# Substitutions in a nanobody modelled against stage III sporulation protein D

The target was stage III sporulation protein D from Eubacteriales, represented by the sequence: MERNIERILREARYVLENKCTVREGAKKFGVSKSTFHADITYKLKDVDKETYEKVQRLMDYHFSIRHLRGGEATKRKYKQSKTPV

The starting binder was a nanobody (VHH) of 125 residues: QVQLVESGGGLVQAGGSLRLACIASGRTFSDYDMAWFRQAPGKEREFVAAIDDDGDEIYYGESVKGRFTISRDNAKNTVYLQMNRLKPEDTAVYFCAAAEEYAPDPRDEGMYDFWGQGTQVTVSS

Here is the predicted structure of the unmutated complex.
Amino acid sequence: MERNIERILREARYVLENKCTVREGAKKFGVSKSTFHADITYKLKDVDKETYEKVQRLMDYHFSIRHLRGGEATKRKYKQSKTPV
Amino acid sequence: QVQLVESGGGLVQAGGSLRLACIASGRTFSDYDMAWFRQAPGKEREFVAAIDDDGDEIYYGESVKGRFTISRDNAKNTVYLQMNRLKPEDTAVYFCAAAEEYAPDPRDEGMYDFWGQGTQVTVSS
């Protein structure tokens, strides 16, 4: 229980700092994509609602530009820009 | 951009089997979550099966669970749908779909960015 909360917060911080996608985050933390998604959505909402709202806005942004992502060039451009805050 | 081409459709007797394939061209296939949907005449498009980019997460529609198997071969840029114990109710156009980003709701057609033109499956009694 407590370890899950700590993981959820570390995952959320990593997402906000790196503006990473679910696929990238799941690889970083060694969990399945469905686990990572649940951690930063449903579970995070119960742990820290303010952080959840920030993460959710970033995830909505990723989804809105999903057809533009893929490959290293897109990742480098994305990392260089400030996505919606 | 990816182009999806379905194959393997046709006419089959009830109780029979058929294997659909969907071949992706273009970008690296291993980056996509893949799904099969179907649409019978006069009905809304229905979720059939989904498989994530590395094959770890697989989902089935309730009407096909236990009879259909989705799989993928990333080396061949191909996703398959093995359809066993076919029923007349399985008659539909079957569409292959691909999502460039992780699809958290794989049953939702809005998750998928690219679609094939479909292949007809007809199951006779």
């Amino acid at each position: 229980m407590e370890r899950n909360i700590e993981r959820i917060l570390r995952e959320a911080r990593y997402v906000l700092e790196n503006k990473c996608t679910v696929r990238e985050g799941a690889k970083k933390f060694g969990v399945s994509k469905s686990t990572f998604h649940a951690d930063i959505t449903y579970k995070l909402k119960d742990v820290d609602k303010e952080t959840y709202e920030k993460v959710q806005r970033l995830m909505d942004y990723h989804f809105s530009i999903r057809h533009l992502r893929g490959g290293e060039a897109t990742k480098r451009k994305y990392k260089q820009s400030k996505t919606p805050v | 951009q990816v182009q999806l081409v379905e194959s393997g459709g046709g006419l089959v007797q009830a109780g029979g089997s058929l294997r659909l394939a969907c071949i992706a061209s273009g970008r690296t296939f291993s980056d996509y979550d893949m799904a099969w949907f179907r649409q019978a005449p006069g009905k809304e498009r229905e979720f059939v099966a989904a498989i994530d980019d590395d094959g770890d997460e697989i989902y089935y529609g309730e009407s096909v669970k236990g009879r259909f198997t989705i799989s993928r071969d990333n080396a061949k840029n191909t996703v398959y749908l093995q359809m066993n114990r076919l029923k007349p109710e399985d008659t539909a156009v079957y569409f292959c779909a691909a999502a460039e980003e992780y699809a958290p709701d794989p049953r939702d057609e809005g998750m998928y960015d690219f679609w094939g033109q479909g292949t007809q499956v007809t199951v006779s009694s």

The site was largely helical and rich in basic side chains. Aspartates in the binder's CDR1 and CDR2 loops faced target Arg23 and Lys33, while CDR3 reached target Val22, His37, Arg66 and Arg69. Residues are numbered sequentially along each chain, without an antibody numbering scheme.

All structures and binding outcomes were computed, and none was measured. Each mutant was made from, and compared with, the best design at that point, termed the template.

## p.Ala99Ile

The p.Ala99Ile substitution enlarged a CDR3 alanine that only grazed target Arg23. It enhanced predicted affinity, and the mutant became the template. Ile99 packed against target Phe63 and Arg66, although binder Asp113 ceased to pack against that arginine. The branched side chain probably covered nonpolar surface beyond the reach of alanine.

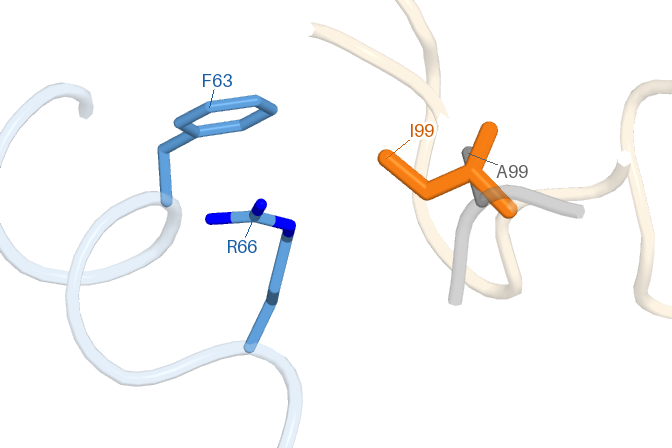
The p.Ala99Ile substitution, with the old side chain in gray, the new one in orange, and target Phe63 and Arg66 in blue. These views use one predicted model apiece and draw its polar contacts as dashes; the text counts only contacts that most of the models share.

## p.Asp31Pro

Asp31, in CDR1, was hydrogen-bonded through its backbone to target Arg23. When p.Asp31Pro was introduced, the modelled complex was about as tight as before, and the template was kept. The pose shifted, but proline preserved the hydrogen bond, suggesting that the acidic side chain had contributed little.

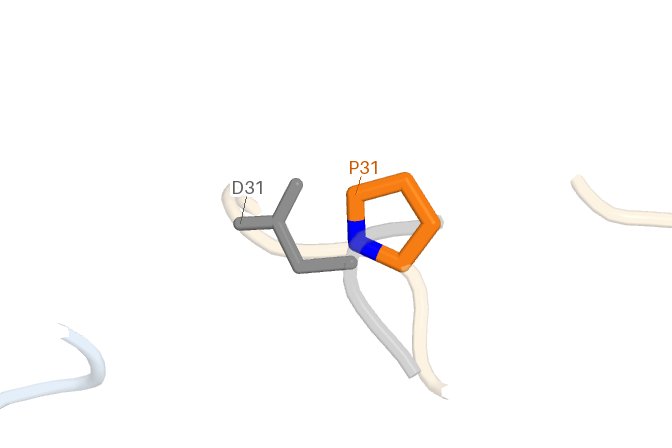
The p.Asp31Pro substitution, with the old binder superposed on the new pose.

## p.Ile99Ala + p.Glu101Asp

This mutant shortened two CDR3 residues. Ile99 had rested against target Phe63 and Arg66, while Glu101 contacted target Arg66, formed a salt bridge with Arg69 and made a backbone hydrogen bond to Arg23. The pair was predicted to render the binder less sticky toward the target and was discarded. No reliable pose emerged. Losing the isoleucine's packing may have sufficed, so the effect of Asp101 remained unresolved.

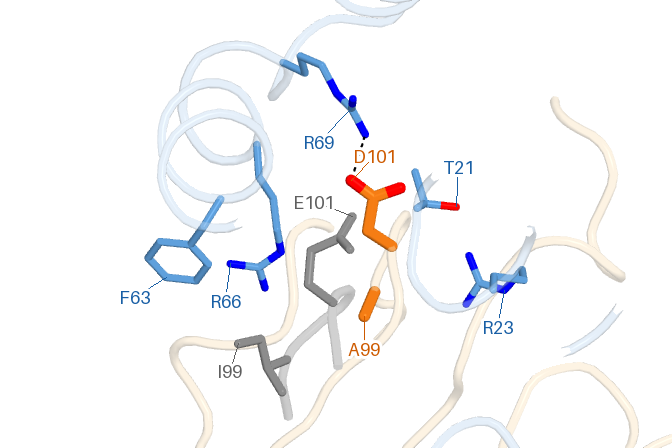
The p.Ile99Ala + p.Glu101Asp pair with target Thr21, Arg23, Phe63, Arg66 and Arg69.

## p.Tyr102Arg

Tyr102, in CDR3, lay against target Val22, Lys33 and His37. The p.Tyr102Arg substitution reduced predicted affinity and was not retained. The mutant could not be placed with confidence, but exchanging an aromatic ring for a positive charge beside target Lys33 plausibly cost packing and added repulsion.

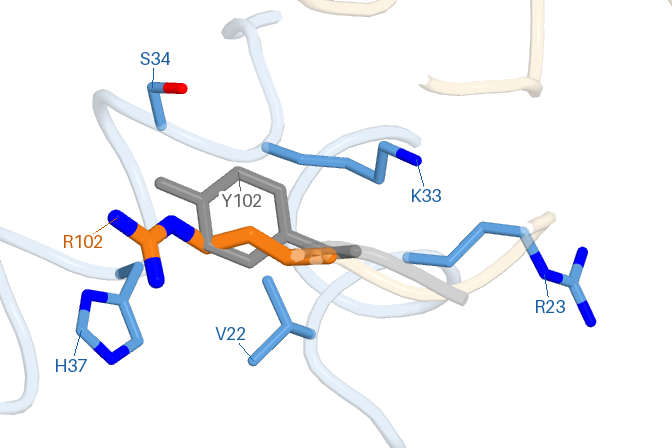
The p.Tyr102Arg substitution among target Val22, Arg23, Lys33, Ser34 and His37.

## p.Tyr102Glu

The same tyrosine, packed against target Val22, Lys33 and His37, was next exchanged for an acid. With p.Tyr102Glu, the computed complex was far weaker, and the template stood. No dependable pose was obtained. Since even a charge complementary to the lysine failed, the position appeared to depend on the tyrosine's shape and packing.

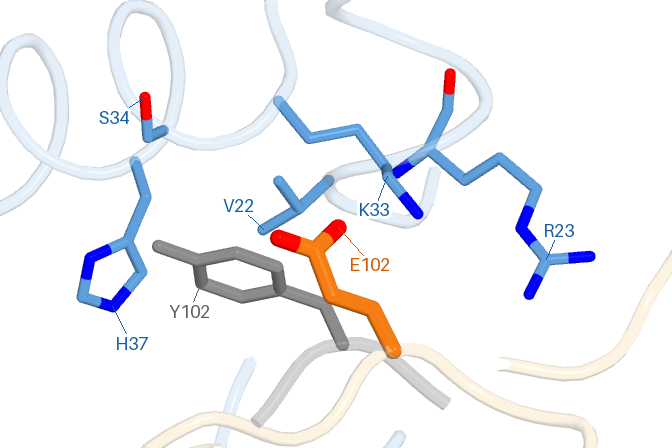
The p.Tyr102Glu substitution among target Val22, Arg23, Lys33, Ser34 and His37.

## p.Glu101Tyr

Binder Glu101 paired with target Arg69, leaned on Arg66 and bonded through its backbone to Arg23. In the prediction, p.Glu101Tyr rendered the binder far stickier, and this mutant became the template. Tyr101 gave up the salt bridge, kept the other contacts and also packed against target His62 and Phe63. A broad ring on this partly aromatic helical surface was probably worth more than the ion pair.

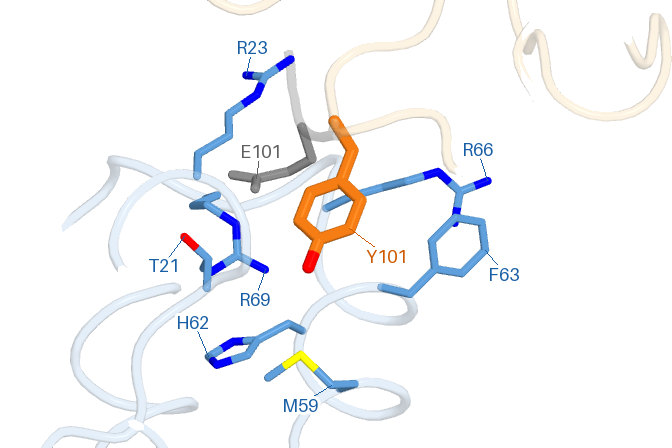
The p.Glu101Tyr substitution with target residues including Arg23, His62, Phe63, Arg66 and Arg69.

## p.Asp52Val

Asp52, in CDR2, packed against target Lys33 and formed a salt bridge with it. The p.Asp52Val substitution greatly reduced predicted affinity and was rejected. The binding geometry became uncertain. Valine is similar in size but cannot compensate the lysine's charge, which suggested that the carboxylate was the important feature.

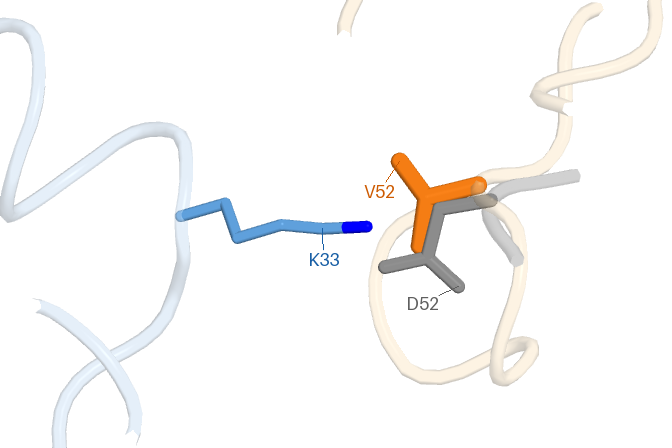
The p.Asp52Val substitution beside target Lys33.

## p.Asp113Asn

Asp113, late in CDR3, formed a salt bridge with target Arg66. When p.Asp113Asn was introduced, the modelled complex was much weaker, and the template was unchanged. Asn113 lost the bridge and merely brushed target His67. Because the amide nearly preserves the shape of aspartate, the missing charge was the likely cause.

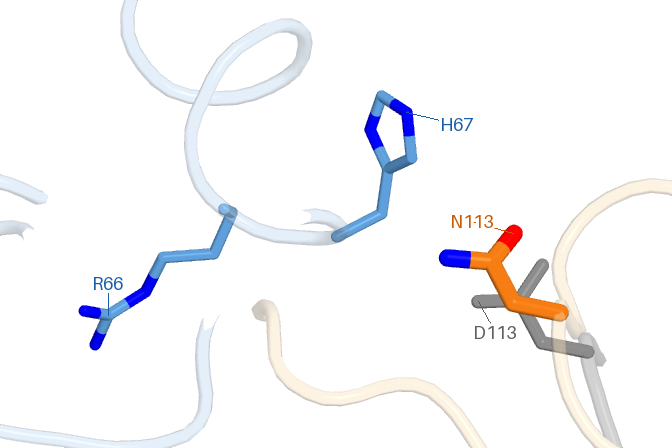
The p.Asp113Asn substitution beside target Arg66 and His67.

## p.Asp33Gly + p.Tyr101Asn

This mutant replaced CDR1 Asp33, a salt-bridge partner of target Arg23, and CDR3 Tyr101, which covered target His62, Phe63 and Arg66 and made a backbone bond to Arg23. Together the substitutions were predicted to leave the binder far less sticky, and neither was kept. No trustworthy pose was found. Loss of the charge, the ring or both could have been responsible.

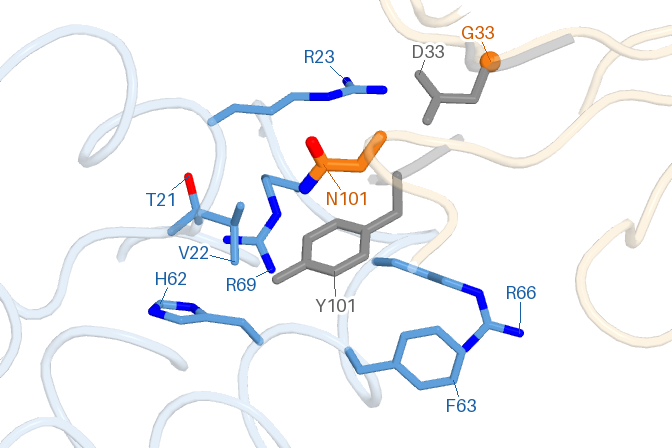
The p.Asp33Gly + p.Tyr101Asn mutant superposed on the template's pose, with target residues including Arg23, His62, Phe63 and Arg66.

## p.Tyr102Met

Methionine was placed at binder position 102, where tyrosine met target Val22, Lys33 and His37. The p.Tyr102Met substitution sharply reduced computed affinity and was set aside. Its contacts could not be assigned reliably. Hydrophobicity alone seemed insufficient, perhaps because a flexible chain cannot reproduce the flat, rigid face of a ring.

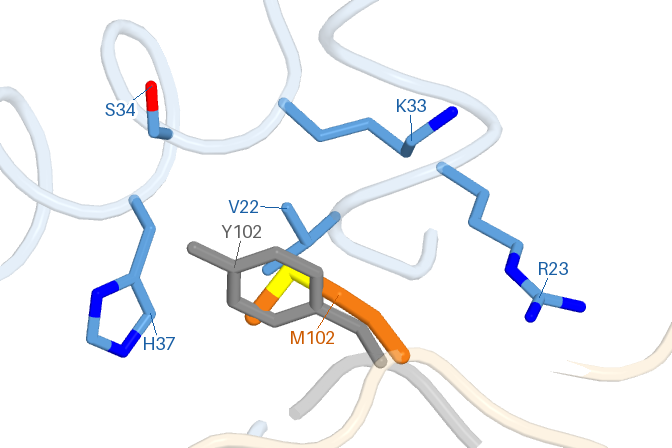
The p.Tyr102Met substitution among target Val22, Arg23, Lys33, Ser34 and His37.

## p.Glu100Val

In the template, CDR3 Glu100 made only glancing contact with target Arg66 and His67. When p.Glu100Val was introduced, the predicted complex was weaker, so glutamate was retained. Val100 still grazed target Arg66, and the contacts did not explain the loss. Longer-range attraction between the glutamate and the basic site was one possibility.

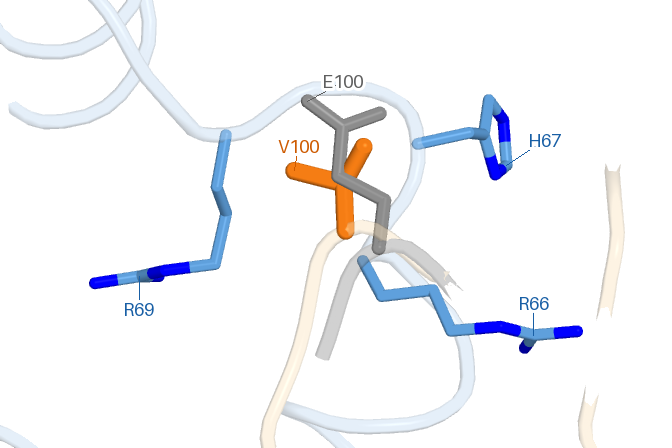
The p.Glu100Val substitution with target Arg66, His67 and Arg69.

## p.Asp56Leu

Asp56, in CDR2, had no persistent contact with the target. In the model, p.Asp56Leu rendered the binder neither appreciably more nor less sticky, and it was not carried forward. Leucine likewise found no steady partner. Unlike binder Asp52, this acid appeared to lie outside the working interface.

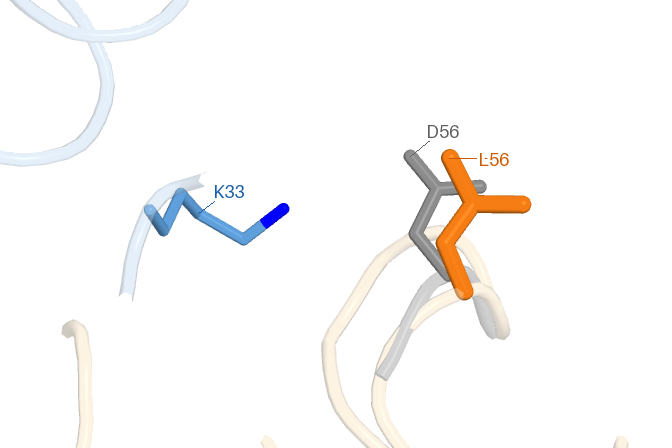
The p.Asp56Leu substitution with target Lys33.

## p.Tyr101Asn + p.Tyr102Leu

Two adjacent CDR3 tyrosines were replaced. Tyr101 had packed against target His62, Phe63 and Arg66, with a backbone bond to Arg23, and Tyr102 against target Val22, Lys33 and His37. The double substitution greatly reduced predicted affinity and was discarded. No convincing pose remained. Removing both rings probably stripped away much of the loop's packing, although their shares could not be separated.

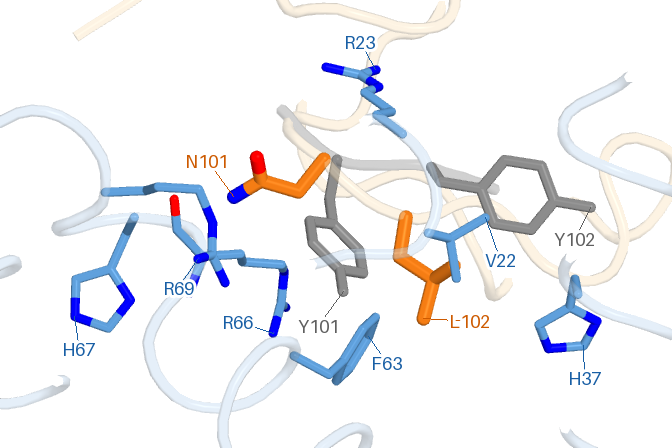
The p.Tyr101Asn + p.Tyr102Leu mutant superposed on the template's pose, with target residues including Val22, His37, Phe63 and Arg66.

## p.Glu100Thr + p.Asp113Thr

Threonine replaced two CDR3 acids: Glu100, which skimmed target Arg66 and His67, and Asp113, which formed an ion pair with that arginine. With both substitutions, the computed complex was far weaker, and the template stood. The binder could not be positioned reliably. The result agreed with the earlier losses at each position and suggested that negative charge was useful near target Arg66.

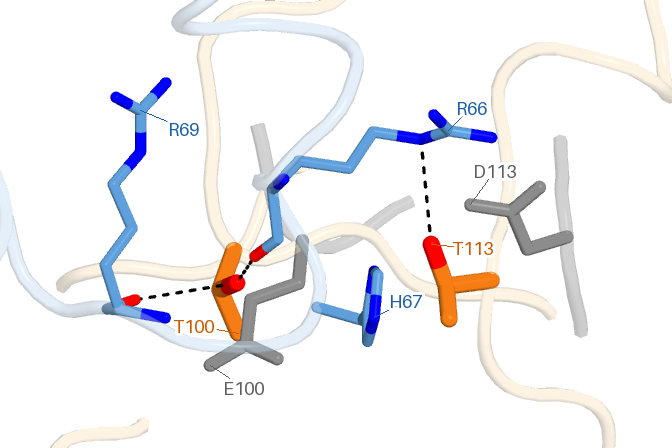
The p.Glu100Thr + p.Asp113Thr pair with target Arg66, His67 and Arg69.

## p.Tyr32Leu + p.Pro104Ser

Tyr32, in CDR1, lightly touched target Arg23, and Pro104, in CDR3, rested on target His37. The combination p.Tyr32Leu + p.Pro104Ser was predicted to render the binder stickier, and it became the template. Leu32 and Ser104 made the same contacts as their predecessors, leaving the gain unexplained. A subtle adjustment of the loops was conceivable, but neither substitution could be credited individually.

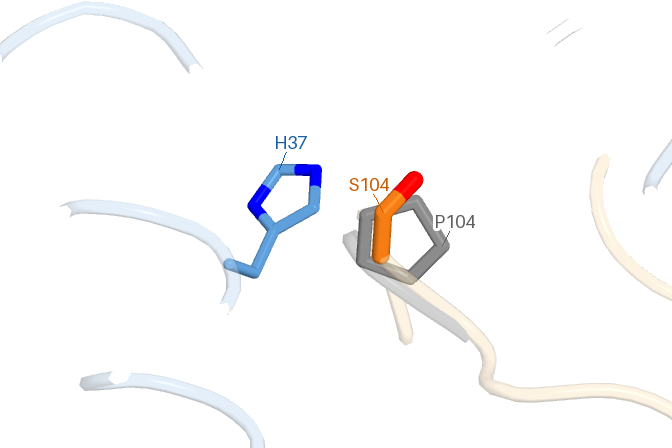
The p.Pro104Ser substitution beside target His37.

## p.Ile99Ala

Binder Ile99, which in this template packed against target Arg66, was returned to alanine. The p.Ile99Ala substitution greatly reduced predicted affinity, and isoleucine was kept. Ala99 scarcely reached target Arg23. The backbone hydrogen bond to that arginine passed from binder Tyr101 to Glu100, and binder Asp113 gained packing against target His67. These rearrangements suggested that isoleucine helped to position CDR3 as well as supplying contact of its own.

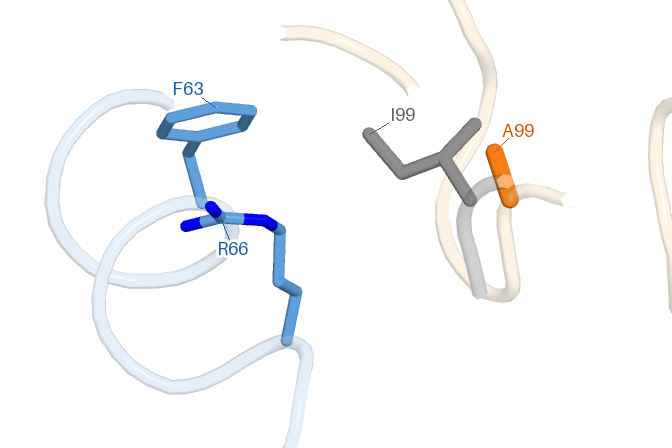
The p.Ile99Ala substitution beside target Phe63 and Arg66.

## The p.Tyr32Leu + p.Ala99Ile + p.Glu101Tyr + p.Pro104Ser design

The best design overall carried these four substitutions: QVQLVESGGGLVQAGGSLRLACIASGRTFSDLDMAWFRQAPGKEREFVAAIDDDGDEIYYGESVKGRFTISRDNAKNTVYLQMNRLKPEDTAVYFCAAIEYYASDPRDEGMYDFWGQGTQVTVSS

Its predicted binding was far better than that of the starting nanobody, although the interface was modelled with only moderate confidence.

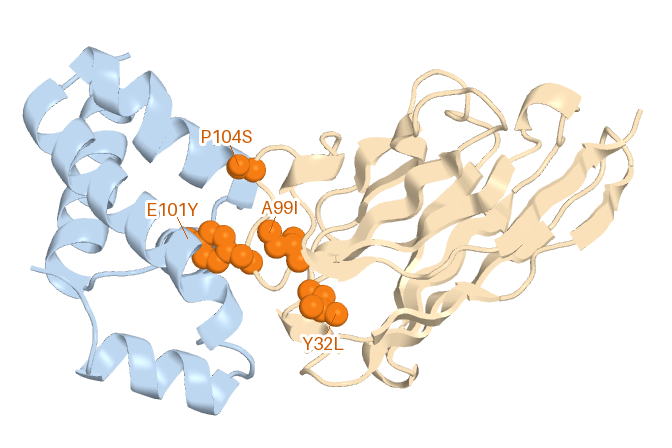
The whole final complex, with the target in pale blue, the binder in pale orange and side chains that differ from the start as orange spheres.

Against this target, the predictions favored acids opposite the basic residues, combined with bulky packing groups in CDR3. The clearest cases for negative charge were binder Asp52, facing target Lys33, and binder Asp113, facing target Arg66. Glutamate was also preferred to valine at binder position 100. Binder Asp33, Asp53 and Asp54 formed further salt bridges around target Arg23 and Lys33, and binder Glu57 was hydrogen-bonded to target Ser32 and Ser34, but none of these acids was tested alone.

For packing, the models favored isoleucine at binder position 99 against target Arg66, tyrosine at 101 against target His62, Phe63 and Arg66, and tyrosine at 102 against target Val22, Lys33 and His37. Binder Leu32 and Ser104 were supported only as a pair, while positions 31 and 56 each tolerated the one replacement tried. The changes to avoid, on these predictions, were shrinking Ile99, neutralizing Asp52 or Asp113, and trading either interface tyrosine of CDR3 for a nonaromatic residue, even an acid that seemed to suit so basic a site.